# Designing a minibinder for a BrnT family toxin

The target is a BrnT family toxin from the Microgenomates group.

Target sequence: MGGLDQFWQKQLVSIMGFDWNEANQTKNYFKHAVSWQEVEEIFANQPLLILPDQQHSKNEIRYYALGRTNQNKQLLIVFTIRQNLIRVISARNQNKKERQTYAKI

Starting binder: QRIRRRLKEEREERKERNFAILFSLLVNVEIQASSSKELYKFILKKLLKRFKKAKKFSPEVREQARRYLEMLKRRR

Folding the sequences together gives this model.
């Protein structure tokens, strides 16, 4: 692994899976009609855009992901990485501005 | 029994799904971040190690992984 010039990208390449628990596995389904399976799908489909949330990343980097499910639902996922696992904080459909950004990729 | 067979099938489907997700994630990180030779070498090393394990998965998953590796090598 190289230097520190792209630290957040190094965290992404170390990911080994997902950290699902009671709090985050069903929450987004009841709030936004987004299942945990749909969340995982966006990481396997293209295009996929991941950006750090530099404004809130003091102790633990948060990431925004724009992607799509196998049925072409366009999602925004907010997640952190803990112990090399993706910990999903929230998942919802993209809003208008996010869809415009996603369409340009 | 039928229930045990279904649980076994679900476990194997989950392993294949996890492979595809993680492989695609690494590919996407390299596509988005392609300026660092050190990161590229690290990502390629991880992808090649995972690709050796792909032989136990479906032909479709193996072929997609192969295409991603070829695409990444061409970008360099």
């Amino acid at each position: 692994m190289g230097g520190l010039d792209q630290f957040w990208q190094k965290q992404l390449v170390s990911i080994m899976g997902f950290d699902w628990n009671e709090a985050n596995q069903t929450k987004n389904y009841f709030k936004h009609a987004v299942s945990w399976q749909e969340v995982e799908e966006i990481f396997a489909n293209q295009p996929l855009l991941i950006l750090p949330d530099q404004q809130h990343s003091k102790n633990e980097i948060r990431y925004y992901a724009l992607g799509r499910t196998n049925q072409n639902k366009q999602l925004l996922i907010v997640f952190t990485i803990r112990q090399n696992l993706i910990r999903v904080i929230s998942a919802r459909n993209q809003n208008k501005k996010e869809r415009q950004t996603y369409a340009k990729i | 029994q039928r229930i045990r067979r279904r649980l076994k099938e679900e476990r194997e489907e989950r392993k294949e799904r996890n492979f595809a997700i993680l492989f695609s994630l690494l590919v996407n990180v390299e596509i988005q971040a392609s300026s660092s030779k050190e990161l590229y070498k690290f990502i390629l090393k991880k992808l090649l190690k995972r690709f050796k394990k792909a032989k136990k998965f479906s032909p479709e998953v193996r072929e997609q992984a192969r295409r991603y590796l070829e695409m990444l090598k061409r970008r360099r």

Every structure and binding outcome here comes from computation rather than measurement.

## Candidate 1

Problem: The parent, meaning the best binder so far, receives F to L at position 42 (helix 2) and K to D at 73 (helix 3). F42 rests on target V13; K73 has no steady contact. True or false: these mutations are predicted to favor binding.

Solution: False; they strongly disfavor it, and no reliable pose emerges. Lost cover over V13 or the charge reversal could be responsible.

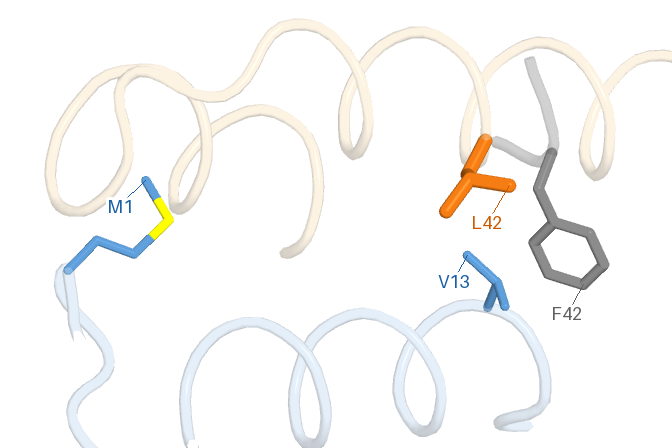
F to L at 42 near target M1 and V13, with old side chains gray, new ones orange and target residues blue. Throughout, dashed lines are the polar contacts of just the one model drawn; only those that persist from model to model count as bonds in the text.

## Candidate 2

Problem: Helix 1 takes S to W at position 24, against target A44, and Q to V at 32, which hydrogen-bonds to target I50's backbone. How would you characterise the impact on the modelled complex?

Solution: It is greatly destabilised, with no dependable pose. Tryptophan may crowd A44, and valine's side chain cannot hydrogen-bond.

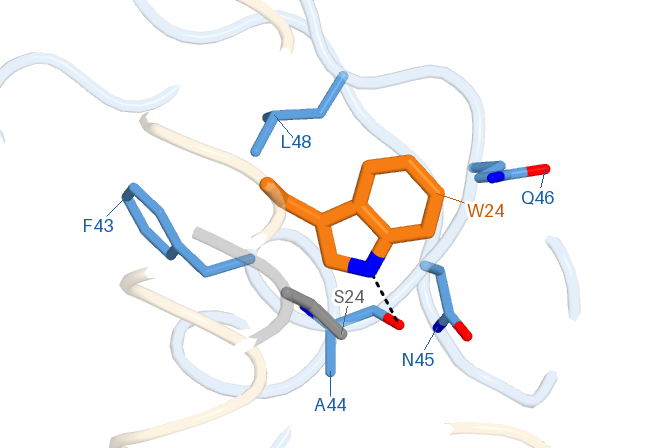
S to W at 24 near target F43, A44 and Q46.

## Candidate 3

Problem: The mutations are V to F at position 29, A to D at 33 and L to I at 39. The old residues touch target L12/V13, Q9 and Q9/V13, respectively. Evaluate the effect on predicted affinity.

Solution: It falls sharply, and placement is uncertain. Extra bulk or charge may disturb this largely nonpolar patch.

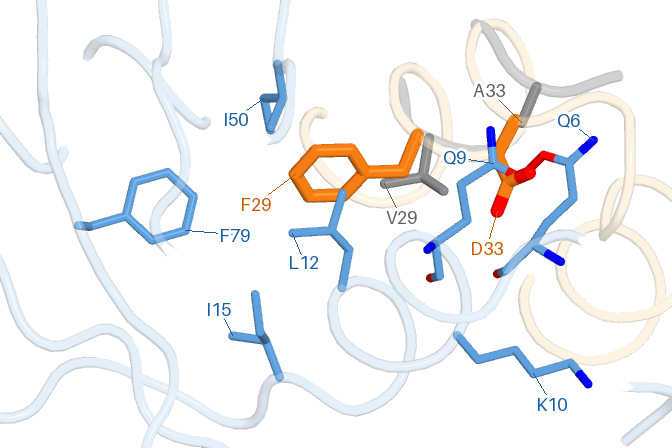
V to F at 29 and A to D at 33, laid onto the parent's pose near target Q9 and L12.

## Candidate 4

Problem: Take A to K at position 20, which lacks steady contacts, and L to F at 22, which lies on target M16 and G17. Tell me if this compromises predicted binding.

Solution: Yes, and the pose becomes unreliable. A rigid ring may fit that loop poorly, though lysine could also contribute.

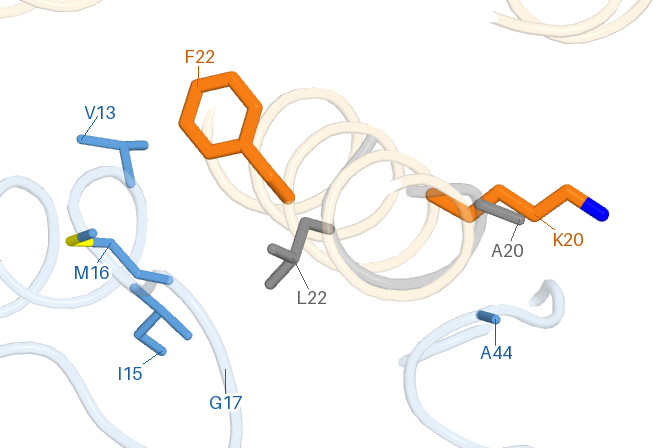
L to F at 22 and A to K at 20 near target M16, G17 and A44.

## Candidate 5

Problem: Binder R17 salt-bridges target E40 and hydrogen-bonds to target Q37's backbone; binder L39 touches target Q9 and V13. Do R to L at position 17 and L to G at 39 make the modelled binder stickier?

Solution: No, far less sticky, without a convincing pose. Leucine cannot supply those polar bonds, and glycine probably leaves a gap.

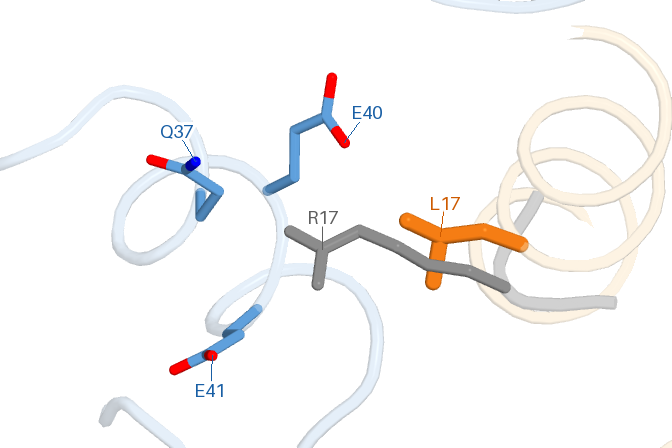
R to L at 17 near target Q37 and E40.

## Candidate 6

Problem: Consider A to L at position 20, without steady contacts, and S to A at 24, against target A44. Would dropping this candidate mean missing a better predicted binder?

Solution: No, it fares about the same, so the parent stays. Binder L20 finds no steady partner, and A24 grazes target F43, A44 and Q46. Binder Y68 bonds to target A44's backbone and binder M71 meets target Q46, perhaps offsetting the lost hydrogen bond of binder R17.

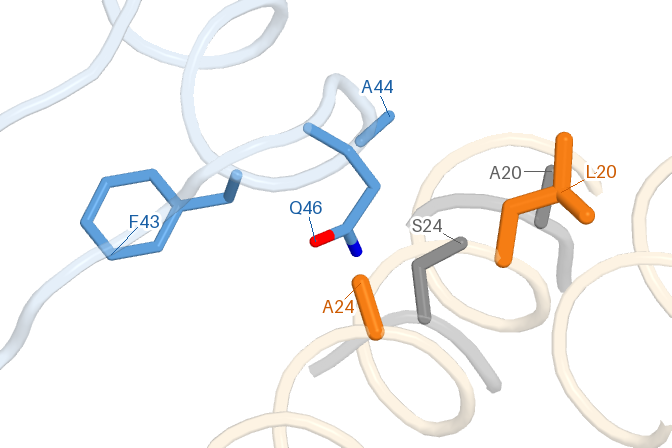
S to A at 24 and A to L at 20 near target F43, A44 and Q46.

## Candidate 7

Problem: Apply R to K at position 17, L to S at 26 and V to E at 29. The arginine bonds to target Q37 and E40, the leucine touches V13, and the valine L12 and V13. True or false: predicted binding benefits.

Solution: False; it suffers, and no clear pose forms. Polar replacements probably suit the greasy L12/V13 surface poorly.

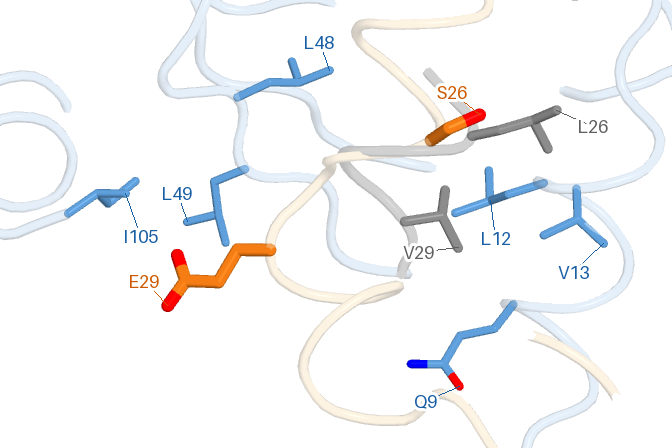
V to E at 29 and L to S at 26, laid onto the parent's pose near target L12 and V13.

## Candidate 8

Problem: Next come Q to D at position 32, A to Q at 33 and F to N at 42, whose old residues contact target I50's backbone, Q9 and V13, respectively. What happens to the modelled bound state?

Solution: It is severely destabilised and poorly defined. Plausibly, aspartate cannot donate a hydrogen bond and asparagine covers V13 badly.

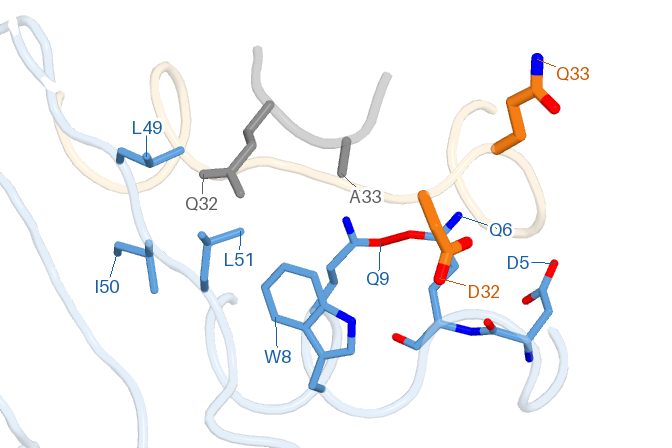
Q to D at 32 and A to Q at 33, laid onto the parent's pose near target Q9 and I50.

## Candidate 9

Problem: Evaluate predicted affinity after R to K at position 14, A to F at 20 and L to D at 25. Binder R14 salt-bridges target E40, A20 has no steady partner, and L25 meets target I15.

Solution: Affinity drops steeply, with no trustworthy pose. Burying aspartate against I15 is a likely cost.

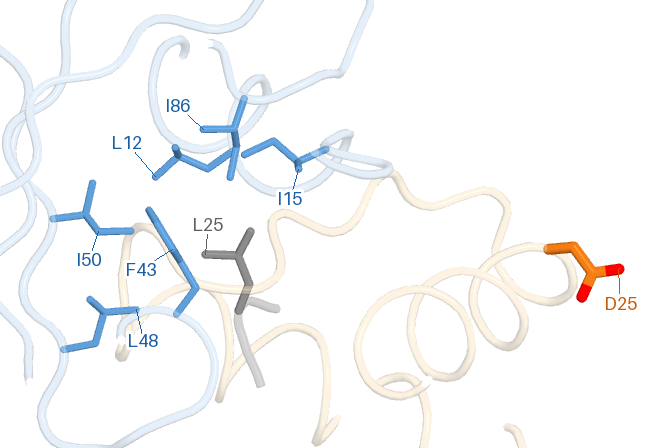
L to D at 25, laid onto the parent's pose near target I15 and F43.

## Candidate 10

Problem: Tell me if R to G at position 17, I to K at 21 and L to F at 26 compromise predicted binding. The old residues engage target Q37/E40, F18/E40 and V13, respectively.

Solution: Yes, badly; the binder has no settled placement. Glycine forfeits the salt bridge, and lysine may sit poorly beside F18.

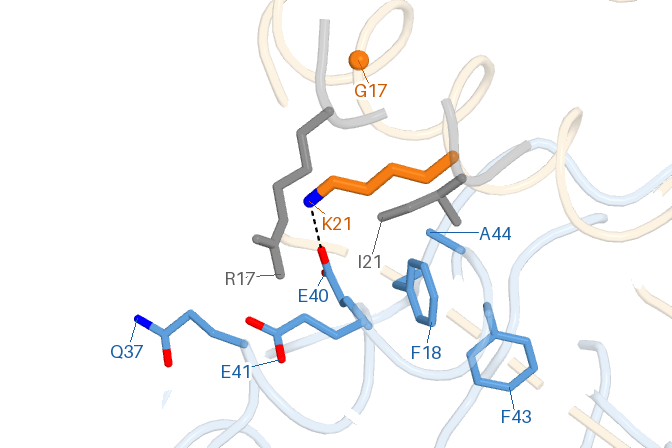
I to K at 21 and R to G at 17 near target F18, Q37 and E40.

## Candidate 11

Problem: Try I to F at position 21, E to F at 38 and F to I at 42. The isoleucine touches target F18 and E40, the glutamate nothing steadily, and the phenylalanine V13. Is the modelled binder stickier?

Solution: No, less sticky, with an uncertain pose. Positions 21 and 42 stay hydrophobic, suggesting that shape also matters.

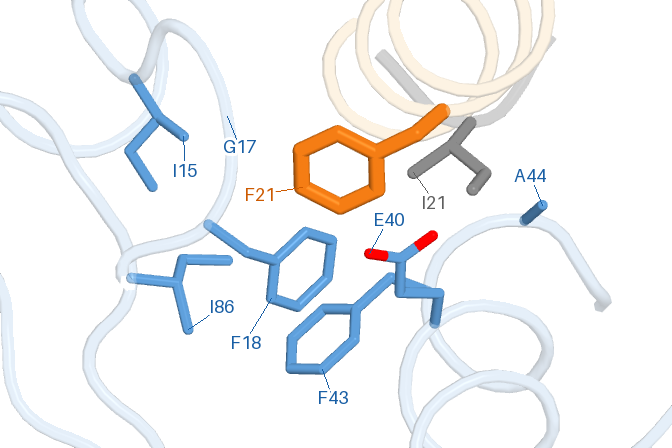
I to F at 21 near target F18 and E40.

## Candidate 12

Problem: Combine L to V at position 22 (on target M16/G17), E to K at 38 (no steady contact) and L to W at 39 (on target Q9/V13). Would skipping this candidate forfeit a predicted improvement?

Solution: No, it roughly matches the parent, which stays. Binder V22 keeps target M16, W39 keeps both partners, and K38 has none. New backbone bonds (binder N18 to target M16, binder Y68 to target A44) may balance binder R17's lost hydrogen bond and F42's lost packing.

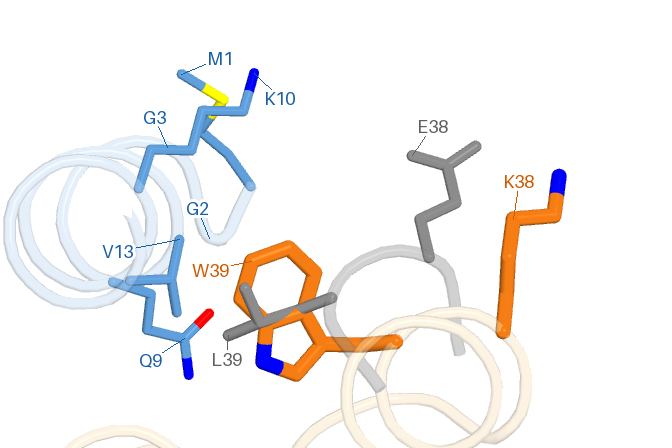
L to W at 39 and E to K at 38 near target Q9, K10 and V13.

## Candidate 13

Problem: True or false: L to R at position 25, on target I15, plus F to W at 42, on target V13, would favor predicted binding.

Solution: False; it is much weaker, with no credible pose. Like aspartate earlier, arginine probably brings charge into a hydrophobic site.

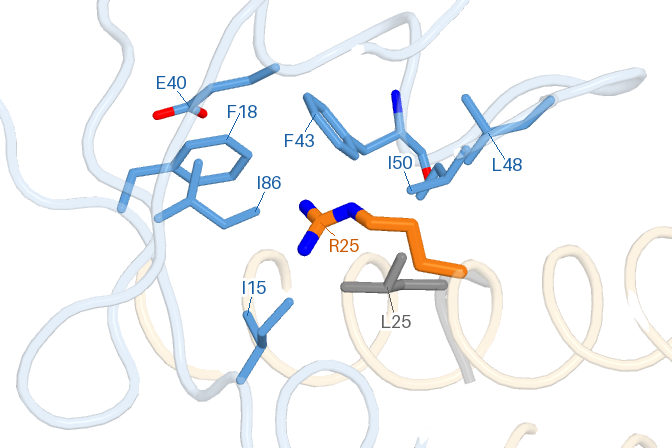
L to R at 25 near target I15, F18 and F43.

## Candidate 14

Problem: Characterise the modelled complex after S to G at position 24, against target A44, and A to F at 33, against target Q9.

Solution: It is greatly stabilised, and this becomes the parent. Binder F33 packs against target W8 and L12, while G24 only brushes target F43 and A44. Binder L25 and N28 gain hydrogen bonds to target F43's backbone, and L25 packs on its residue, though binder R14 loses its salt bridge. Glycine may let helix 1 approach closer while the ring buries nonpolar surface; their contributions cannot be separated.

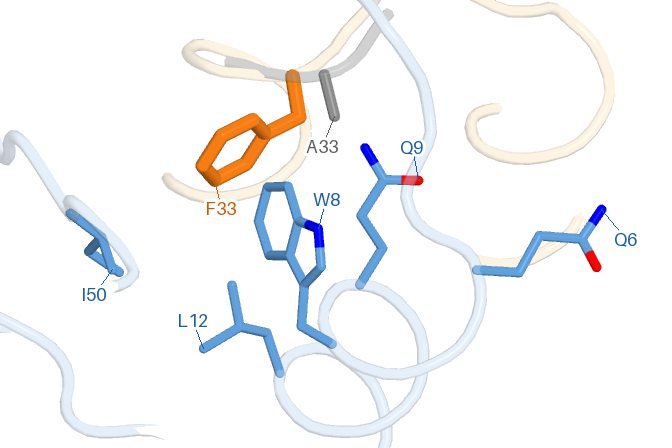
A to F at 33 near target W8, Q9 and L12.

## Candidate 15

Problem: Helix 2 takes K to Q at position 46, which grazes target V13 and S14, and F to L at 51, without steady contacts. Evaluate the effect on predicted affinity.

Solution: Nothing discernible changes, so the parent stays. Neither replacement steadily touches the target, suggesting both are peripheral.

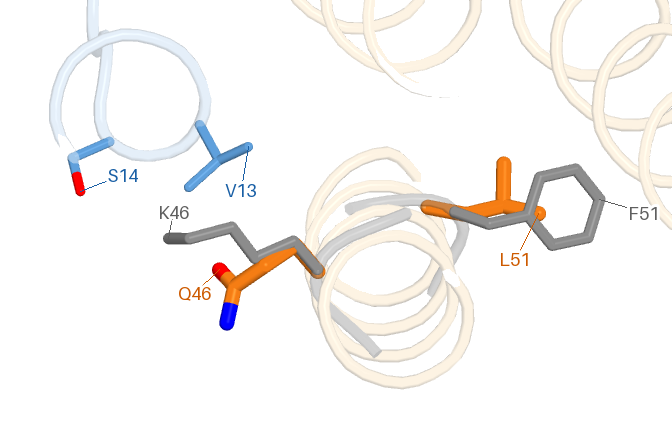
K to Q at 46 and F to L at 51, with target V13 and S14.

## Candidate 16

Problem: Tell me if V to L at position 29, K to Q at 46 and M to Q at 71 compromise predicted binding. The valine now touches target L12; the lysine grazes V13/S14 and the methionine Q46.

Solution: They strengthen it, and all three carry forward. Binder L29 spans target L12 and V13, binder F33 adds V13, and binder E38 salt-bridges target K10, though binder Q32 loses packing on target I50. The new glutamines contribute little contact, so leucine's reach is a plausible, unproven cause.

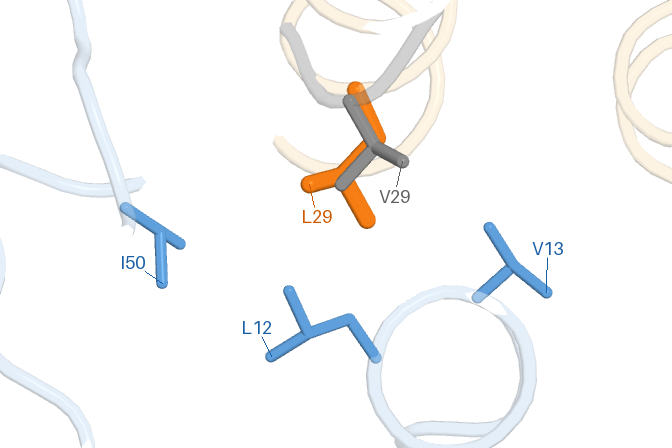
V to L at 29 near target L12, V13 and I50.

## Candidate 17

Problem: Do F to S at position 19, S to D at 36 and L to I at 39 make the modelled binder stickier? Only the leucine has steady contacts, with target Q9 and V13.

Solution: No, much less sticky. Binder S19 stays unengaged and D36 hydrogen-bonds to target Q6, but I39 and F33 lose target V13, and Y68 loses target A44. Uncovering V13 may outweigh the new bond.

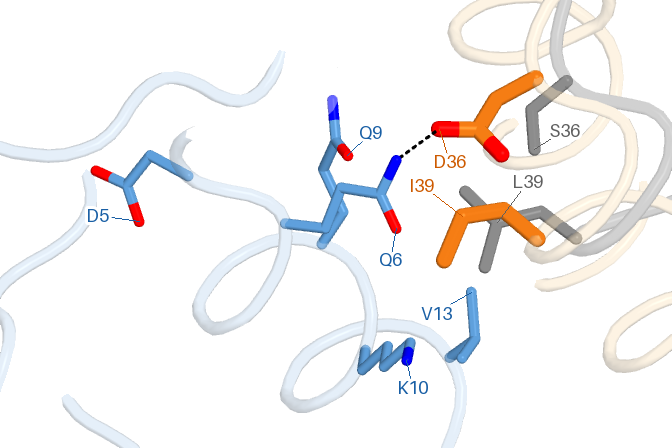
L to I at 39 and S to D at 36 near target Q6, Q9 and V13.

## Candidate 18

Problem: Consider S to P at position 34, a loop residue without steady contacts, and Y to F at 68, which hydrogen-bonds to target A44's backbone. Would discarding this candidate lose a better predicted binder?

Solution: No, predicted binding declines sharply. Binder F68, lacking the hydroxyl, packs on target Q46, and P34 grazes target Q9. Despite new contacts elsewhere, binder L29 and F33 leave target V13, and F33 leaves L12 too, perhaps because proline reshapes the loop.

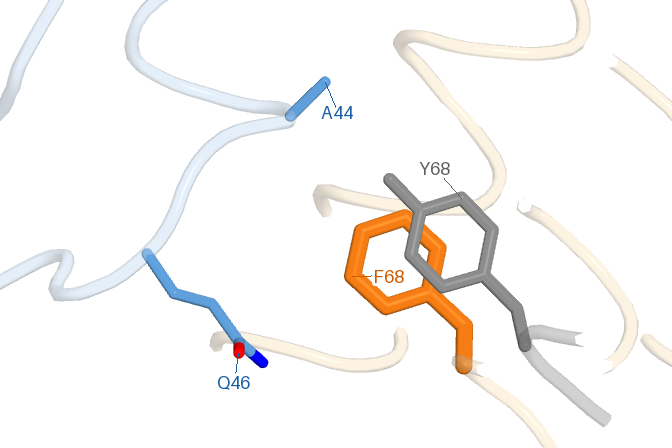
Y to F at 68 near target A44 and Q46.

## Candidate 19

Problem: Apply I to V at position 21 (on target F18/E40), L to V at 26 (on target V13) and R to Q at 50 (grazing target I15/M16). True or false: predicted binding improves.

Solution: False; it worsens greatly, leaving no reliable pose. The shorter valines may underfill the interface.

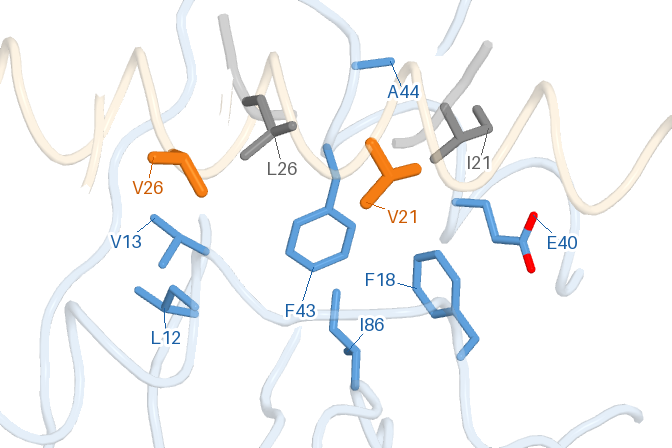
I to V at 21 and L to V at 26 near target V13, F18 and E40.

## What this target wants

Candidate 16 is best overall, with a confidently modelled interface and far better predicted binding than the start. It carries G24, L29, F33, Q46 and Q71.

Final binder: QRIRRRLKEEREERKERNFAILFGLLVNLEIQFSSSKELYKFILKQLLKRFKKAKKFSPEVREQARRYLEQLKRRR

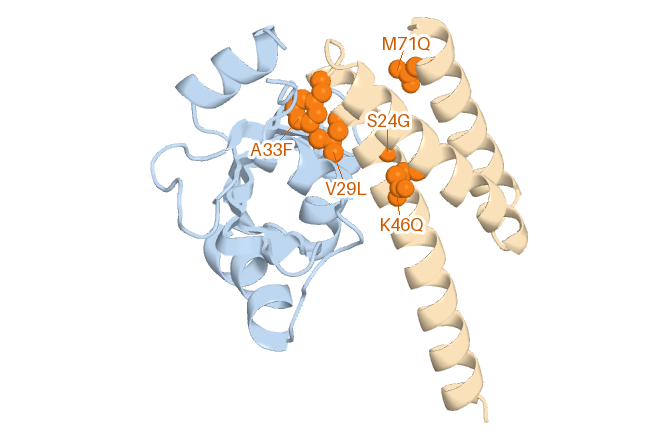
The final complex, target pale blue and binder pale orange, with mutated side chains as orange spheres.

The predictions favor hydrophobic cover over target W8, L12 and V13, supplied by binder L26, L29, F33, L39, F42 and I43. Binder I21, L22 and L25 extend it across target I15 to F18 and F43, while position 24 does best small. Around this core, binder R17 and E38 pair with target E40 and K10, and binder N28, Q32 and Y68 hydrogen-bond to the target's backbone.

The predictions disfavor charge at binder positions 21, 25, 29 and 33, bulk at 24, and changes that uncover target V13. Every candidate combines mutations, so these single-position preferences remain inferences.